# Nanobody mutations against a putative pre-16S rRNA nuclease

The target is a putative pre-16S rRNA nuclease from Burkholderiaceae.

Target sequence: MTIETILGIDYGLKRVGVATGNTLTHSAEPLTVIQRDDDTQVIRVIAQLARDWQAHAVAIGVPRHPDGTPHEMTAACLAFIAQLRHALNLNVIEVDERYTSAVIPSKTTRKANGKVRSAIQDDQAAAVILQQHLSSL

Starting nanobody, numbered sequentially rather than by an antibody scheme: QVQLVESGGGLVQPGGSLRLSCVDSRSILSNYQKNWYRQAPGKERELVAALSDLGRTRYADSVKGRFTISRDNAKNTVYLQMRDLKPEDTAVYYCNLFDYSTGDFTPWGQGTQVTVSS

Folding the sequences together gives this model.
């Protein structure tokens, strides 16, 4: 069995969460949060992180509504993934975020508004996404 | 502009220890990946250690278990603690920062020479 290091990605329009993990420990840990200007800048940062952290693959979450219909972020995320695949010489693995139900997938609640959910930081969300992938192996 | 100054190098016998320091004159370390590289004569510069802004570390296989990267934010300093030094660790050591927001590295400094001689 080849031991592979994998980056986990939680793509967002303002911030992109990054996690690292591997196929030996099957454990994912937060790495950083990228402040997003545009997809080109994010891809450049991910490429450098993949080199520095010796990633063999990238696992990225794809949001969908529970019934499988596209989320408003689905198209943006898939367009980003297409660009990422073109730019990287690494396998890019799509992770269906519907199946990460053990952790509430909401990004953050910055202000109290009467309907509070558990807040997840972007890097921790990336770790959950990567953990889902590692657990499915 | 971020300006980094490396120090702490020197001549040491095999098995010895050194602690390298890298001081950021601009006081802006929190949103960067902190890196130590080294370059031996005739070789390419190689990443030795990295520290993410969230505290995760990565080491080259050749130094794992012997070197430790750390930071002191109050002093705007990144450290490389080197233990059990070997002749193959002889190199000029450089620090730099990787800016997550731009995807760029800070300019290289002069570096600090580490020489391990039997």

All structures and outcomes here come from computational prediction, with nothing measured in an assay.

## Trial 1

Q: What happens when the starting binder, the first reference, takes R58I in CDR2 and F98L in CDR3?

A: The pair is predicted to weaken binding greatly. In the reference, R58 lies against target W53 and Q54 and hydrogen-bonds to Q54, while F98 rests on the target helix at V45 and Q48. Isoleucine cannot supply that hydrogen bond, and leucine offers less surface than phenylalanine. Either could matter, but the variant cannot be placed reliably. Both mutations are dropped.

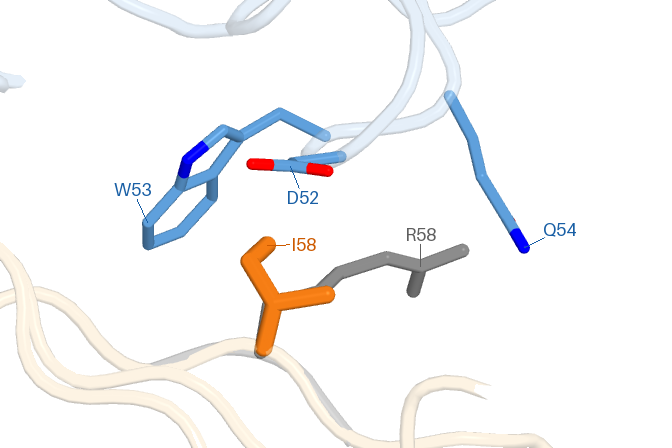
R58I overlaid on the reference pose, with the old side chain gray, the new one orange, and target D52, W53 and Q54 blue. Only one of the repeated predictions is pictured each time, with dashes for its possible hydrogen bonds; some don't hold up in repeat predictions, and the text doesn't count them.

## Trial 2

Q: How do the neighboring CDR2 mutations R56D and T57S fare?

A: They weaken predicted binding, so the reference stands. Binder R56 touches target L31 and W53 and forms a salt bridge with E29, whereas binder T57 only grazes W53. An aspartate might be repelled by E29, although an uncertain pose and a second mutation leave this unproven.

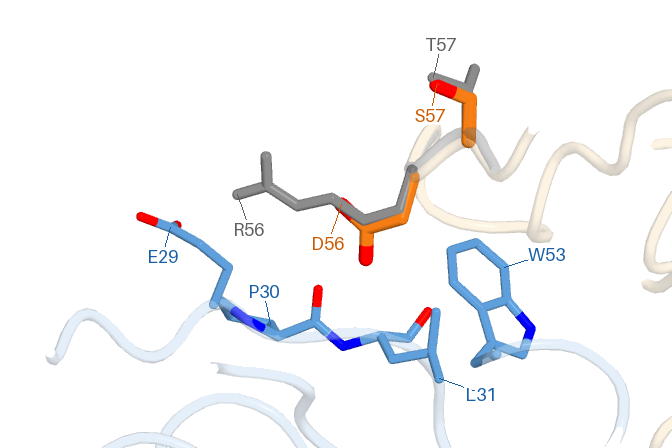
R56D and T57S overlaid on the reference pose, near target E29, P30, L31 and W53.

## Trial 3

Q: What does removing a CDR2 charge with D53N do?

A: Predicted binding is essentially unchanged. Aspartate and asparagine each hydrogen-bond to T32 on a target strand, which suggests that a polar group serves here with or without a charge. The reference keeps D53.

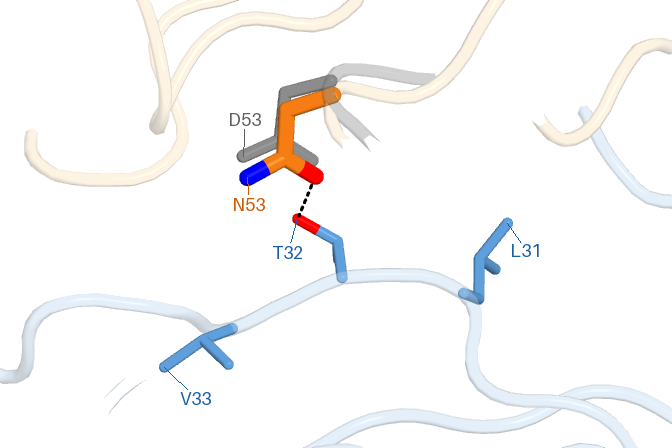
D53N beside target L31, T32 and V33.

## Trial 4

Q: What is the effect of F105T in CDR3?

A: It leaves modelled binding about the same and is not kept. Binder F105 leans on target Q48, while the smaller threonine finds no lasting partner. Binder S52 also loses touch with target W53. The aromatic ring at position 105 apparently contributes little.

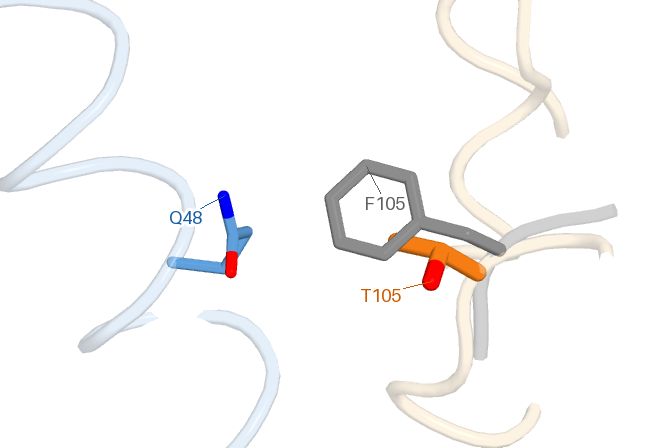
F105T beside target Q48.

## Trial 5

Q: How does the binder respond to Q33N in CDR1 with R56P in CDR2?

A: Binding is predicted to weaken, and neither mutation stays. Binder Q33 hydrogen-bonds to target D52 and W53, which the shorter asparagine may not reach. Proline cannot reproduce the salt bridge from R56 to target E29, and it constrains the backbone. With no dependable pose for the variant, these remain possibilities.

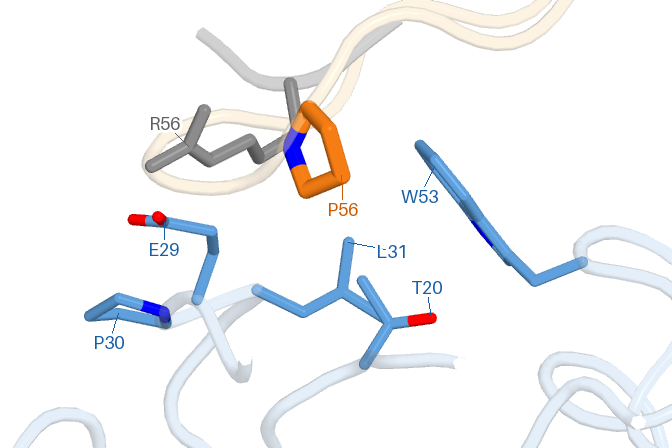
R56P overlaid on the reference pose, near target E29, P30, L31 and W53.

## Trial 6

Q: What follows from placing a positive charge in CDR3 with F105R?

A: This is predicted to strengthen binding greatly, and the variant becomes the reference. Arginine preserves the contact that phenylalanine made with target Q48 and adds a salt bridge to D52 on the same helix. Elsewhere, binder framework residue Y37 gains a hydrogen bond to target D52, and binder F98 and Y100 reach target L49, though Y100 loses its backbone hydrogen bond to target Q41. Since threonine made no difference here, the gain probably comes from arginine's reach and charge rather than from removing the ring.

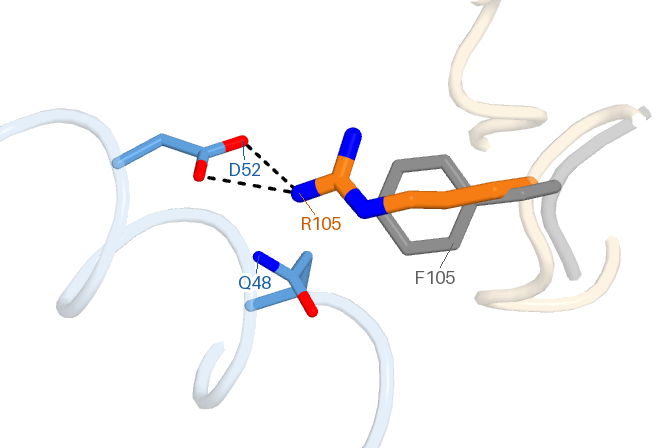
F105R with target Q48 and D52.

## Trial 7

Q: What if two CDR3 aromatics become aliphatic, through F98L and Y100I?

A: Together they strengthen predicted binding, and both are carried forward. L98 retains target Q48 and L49 but lets go of V45, while position 100 moves from target T32 and L49 to I34. The pose shifts: binder Y37, L47 and L54 now meet target D52, W53 and V33, respectively. Binder Q33 loses its hydrogen bonds, and L54 leaves target P30.

The aliphatic pair may fit this largely hydrophobic surface better, but neither mutation can be credited alone. F98L also appears in trial 1, which casts suspicion on R58I there, although the backgrounds differ.

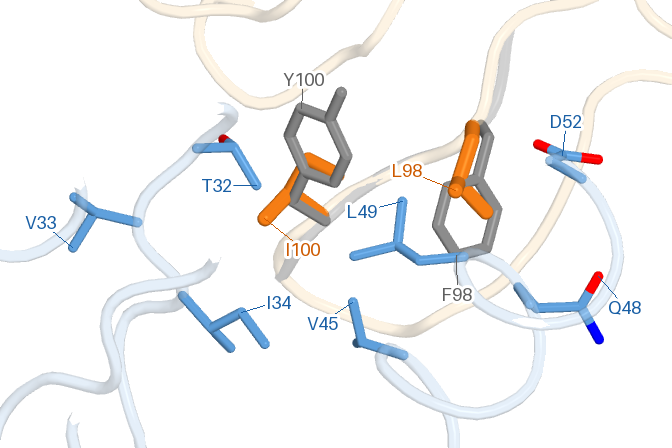
F98L and Y100I among target T32, I34, V45, Q48 and L49.

## Trial 8

Q: What does the CDR3 charge reversal R105E do?

A: Predicted binding weakens sharply, so R105 stays. In the current reference, arginine hydrogen-bonds to the backbone and side chain of target Q48 and pairs with D52. Glutamate still touches Q48 and forms its own salt bridge with target R51, but it brings a negative charge close to D52. Complementing D52 seems to matter more than complementing R51.

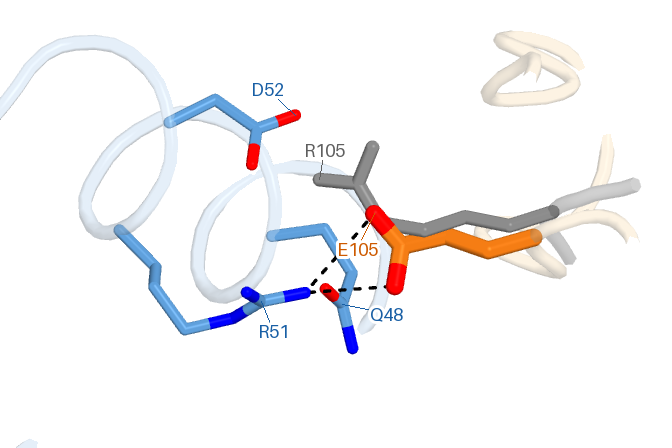
R105E with target Q48, R51 and D52.

## Trial 9

Q: How do N35D in CDR1 and S52R in CDR2 work together?

A: They are predicted to weaken binding severely and are discarded. Binder N35 sits at the edge of contact with target D52, and binder S52 hydrogen-bonds to the backbone of target L31. The new aspartate could repel D52, and arginine could crowd the strand where serine fits. The variant's placement is too uncertain to check either idea.

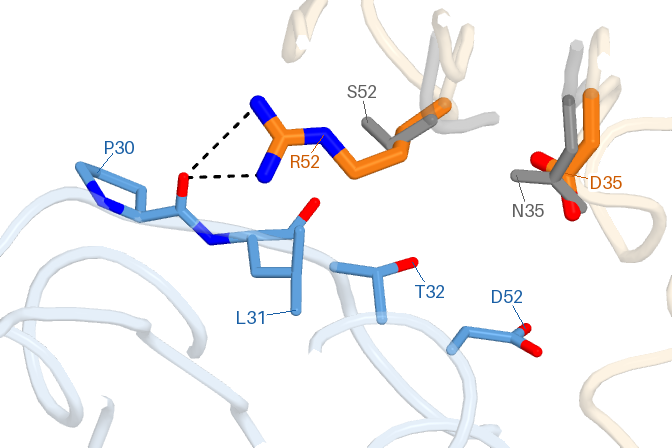
N35D and S52R with target P30, L31, T32 and D52.

## Trial 10

Q: What is the result of L98E in CDR3?

A: Modelled binding becomes much weaker, and the reference keeps leucine. L98 nestles against target Q48 and L49, whereas the glutamate variant has no trustworthy pose. Phenylalanine and leucine both sit against this helix, so the likely cost is burying a charge where a hydrophobic side chain fits.

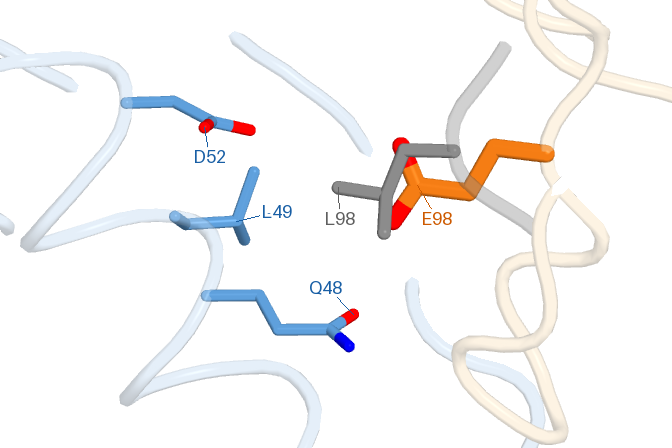
L98E near target Q48, L49 and D52.

## Trial 11

Q: How does N35K in CDR1 compare with the reference?

A: It is predicted to weaken binding and is set aside. Asparagine only brushes target D52, while lysine presses against it and forms a salt bridge, so the contacts do not explain the loss. Perhaps burying lysine costs more than it returns when binder R105 already pairs with D52.

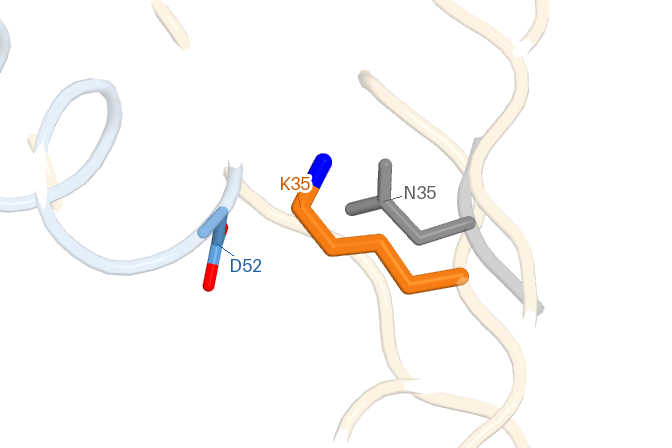
N35K beside target D52.

## Trial 12

Q: What comes of combining Q33I in CDR1 with D99W in CDR3?

A: A large drop in binding is predicted, leaving the reference as it is. Q33 now only skims target L31, L49 and D52, and isoleucine settles against T32 instead. Binder D99 hardly reaches target V45, and tryptophan makes no consistent contact. Binder R105 also loses its hydrogen bond to the backbone of target Q48. That may signal a disturbed CDR3, but the mutations' effects cannot be separated.

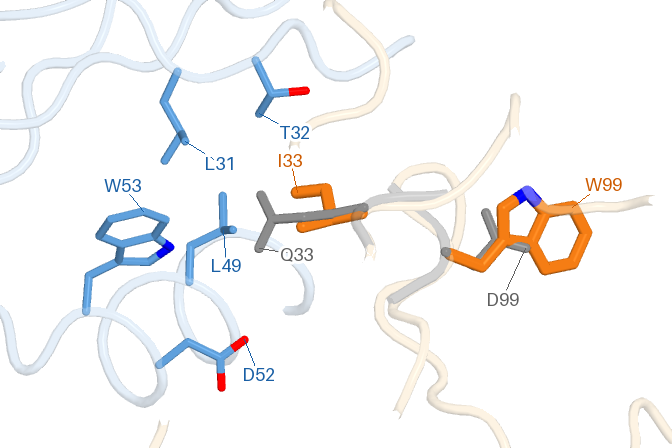
Q33I and D99W with target L31, T32, L49, D52 and W53.

## Trial 13

Q: What happens with Q33H in CDR1 and R56A in CDR2?

A: The pair is predicted to strengthen binding and enters the reference. Histidine replaces glutamine's glancing contacts with packing and a hydrogen bond at target T32. R56, which by now touches target P30 and L31 and forms a salt bridge with D123, gives way to an alanine against L31 and W53.

Binder N35 gains a hydrogen bond to target D52, and binder S52 and L54 meet target W53 and L31, respectively. The packing that Y37, L47 and L54 acquire in trial 7 is lost. A closer fit along the target strand may outweigh the missing salt bridge, though each mutation's share is unknown.

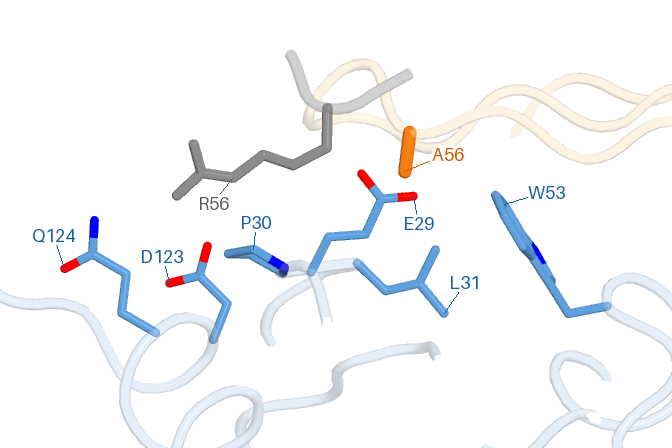
R56A with target E29, P30, L31, W53 and D123.

## Trial 14

Q: How do H33T in CDR1 and L54W in CDR2 affect the design?

A: They greatly weaken predicted binding, and neither is adopted. Threonine gives up histidine's hold on target T32 and only grazes L49 and D52. Tryptophan contacts target P30 in place of leucine's L31, T32 and D123. Binder I100 picks up target T32, but binder R58 loses a hydrogen bond to target T5. Shorter reach at position 33, extra bulk at 54, or both could be responsible.

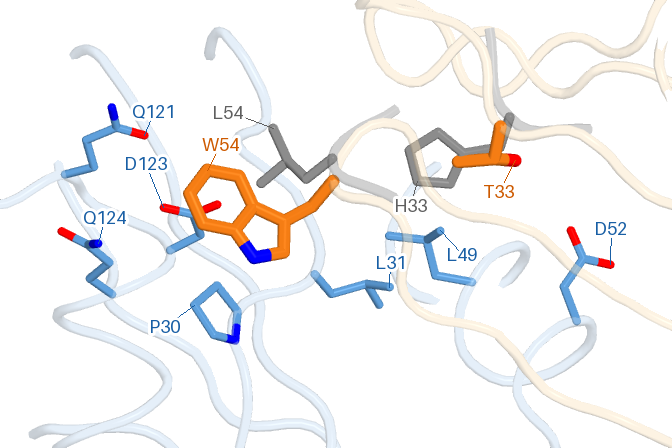
H33T and L54W with target P30, L31, L49, D52 and D123.

## Trial 15

Q: What does the CDR2 mutation L54Q do on its own?

A: Computed binding holds about level, so the reference retains L54. Glutamine stays against target L31 but loses T32 and D123, while binder I100 gains contact with T32. Leucine's wider contacts therefore seem dispensable, or are compensated for elsewhere.

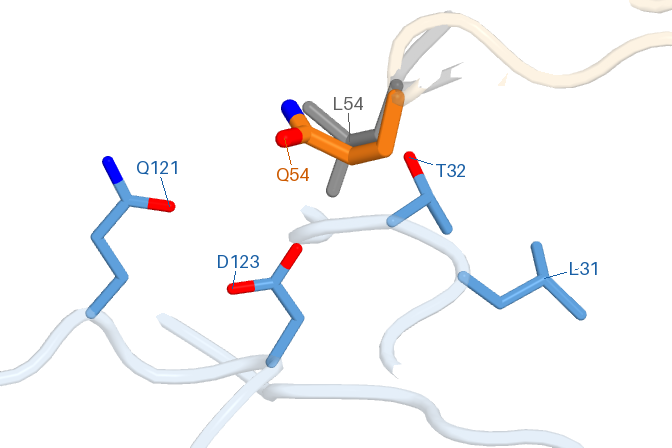
L54Q with target L31, T32, Q121 and D123.

## The final design and what the target favors

The best design comes from trial 13 and carries Q33H, R56A, F98L, Y100I and F105R. It is predicted to bind far more strongly than the starting nanobody, with a confidently modelled interface.

Final sequence: QVQLVESGGGLVQPGGSLRLSCVDSRSILSNYHKNWYRQAPGKERELVAALSDLGATRYADSVKGRFTISRDNAKNTVYLQMRDLKPEDTAVYYCNLLDISTGDRTPWGQGTQVTVSS

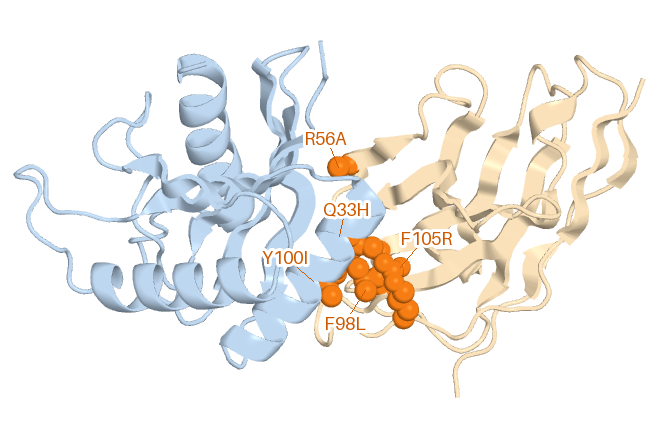
The final complex, with the target pale blue, the binder pale orange and the mutated side chains as orange spheres.

Along the target helix, the predictions most clearly favor arginine at binder position 105, reaching target Q48 and D52. Neutral hydrogen-bond donors, binder N35 and Y37, also surround D52. Hydrophobic side chains suit the patch nearby, with binder L98 on target Q48 and L49, and binder I100 on target I34 and V45. Further along, the backbone of binder S101 hydrogen-bonds to target Q41, and binder D104 pairs with target R44, though neither position is varied here.

Along the target strand, the favored design offers hydrogen bonds from binder H33 and D53 to target T32, and from the small binder S52 to the backbone of target L31. Asparagine serves about equally well at binder position 53, as does glutamine in place of leucine at 54. Binder A56 and R58 lie against target W53, with R58 also hydrogen-bonding to target T5 and Q54. The preferences at binder positions 33, 52, 56, 58 and 100 rest on paired mutations and are less certain.

The predictions disfavor glutamate at binder positions 98 and 105 and lysine at 35, and more tentatively bulky residues at 52, 54 and 99. A new salt bridge is not enough by itself: a charge appears to help only when it also suits its neighbors.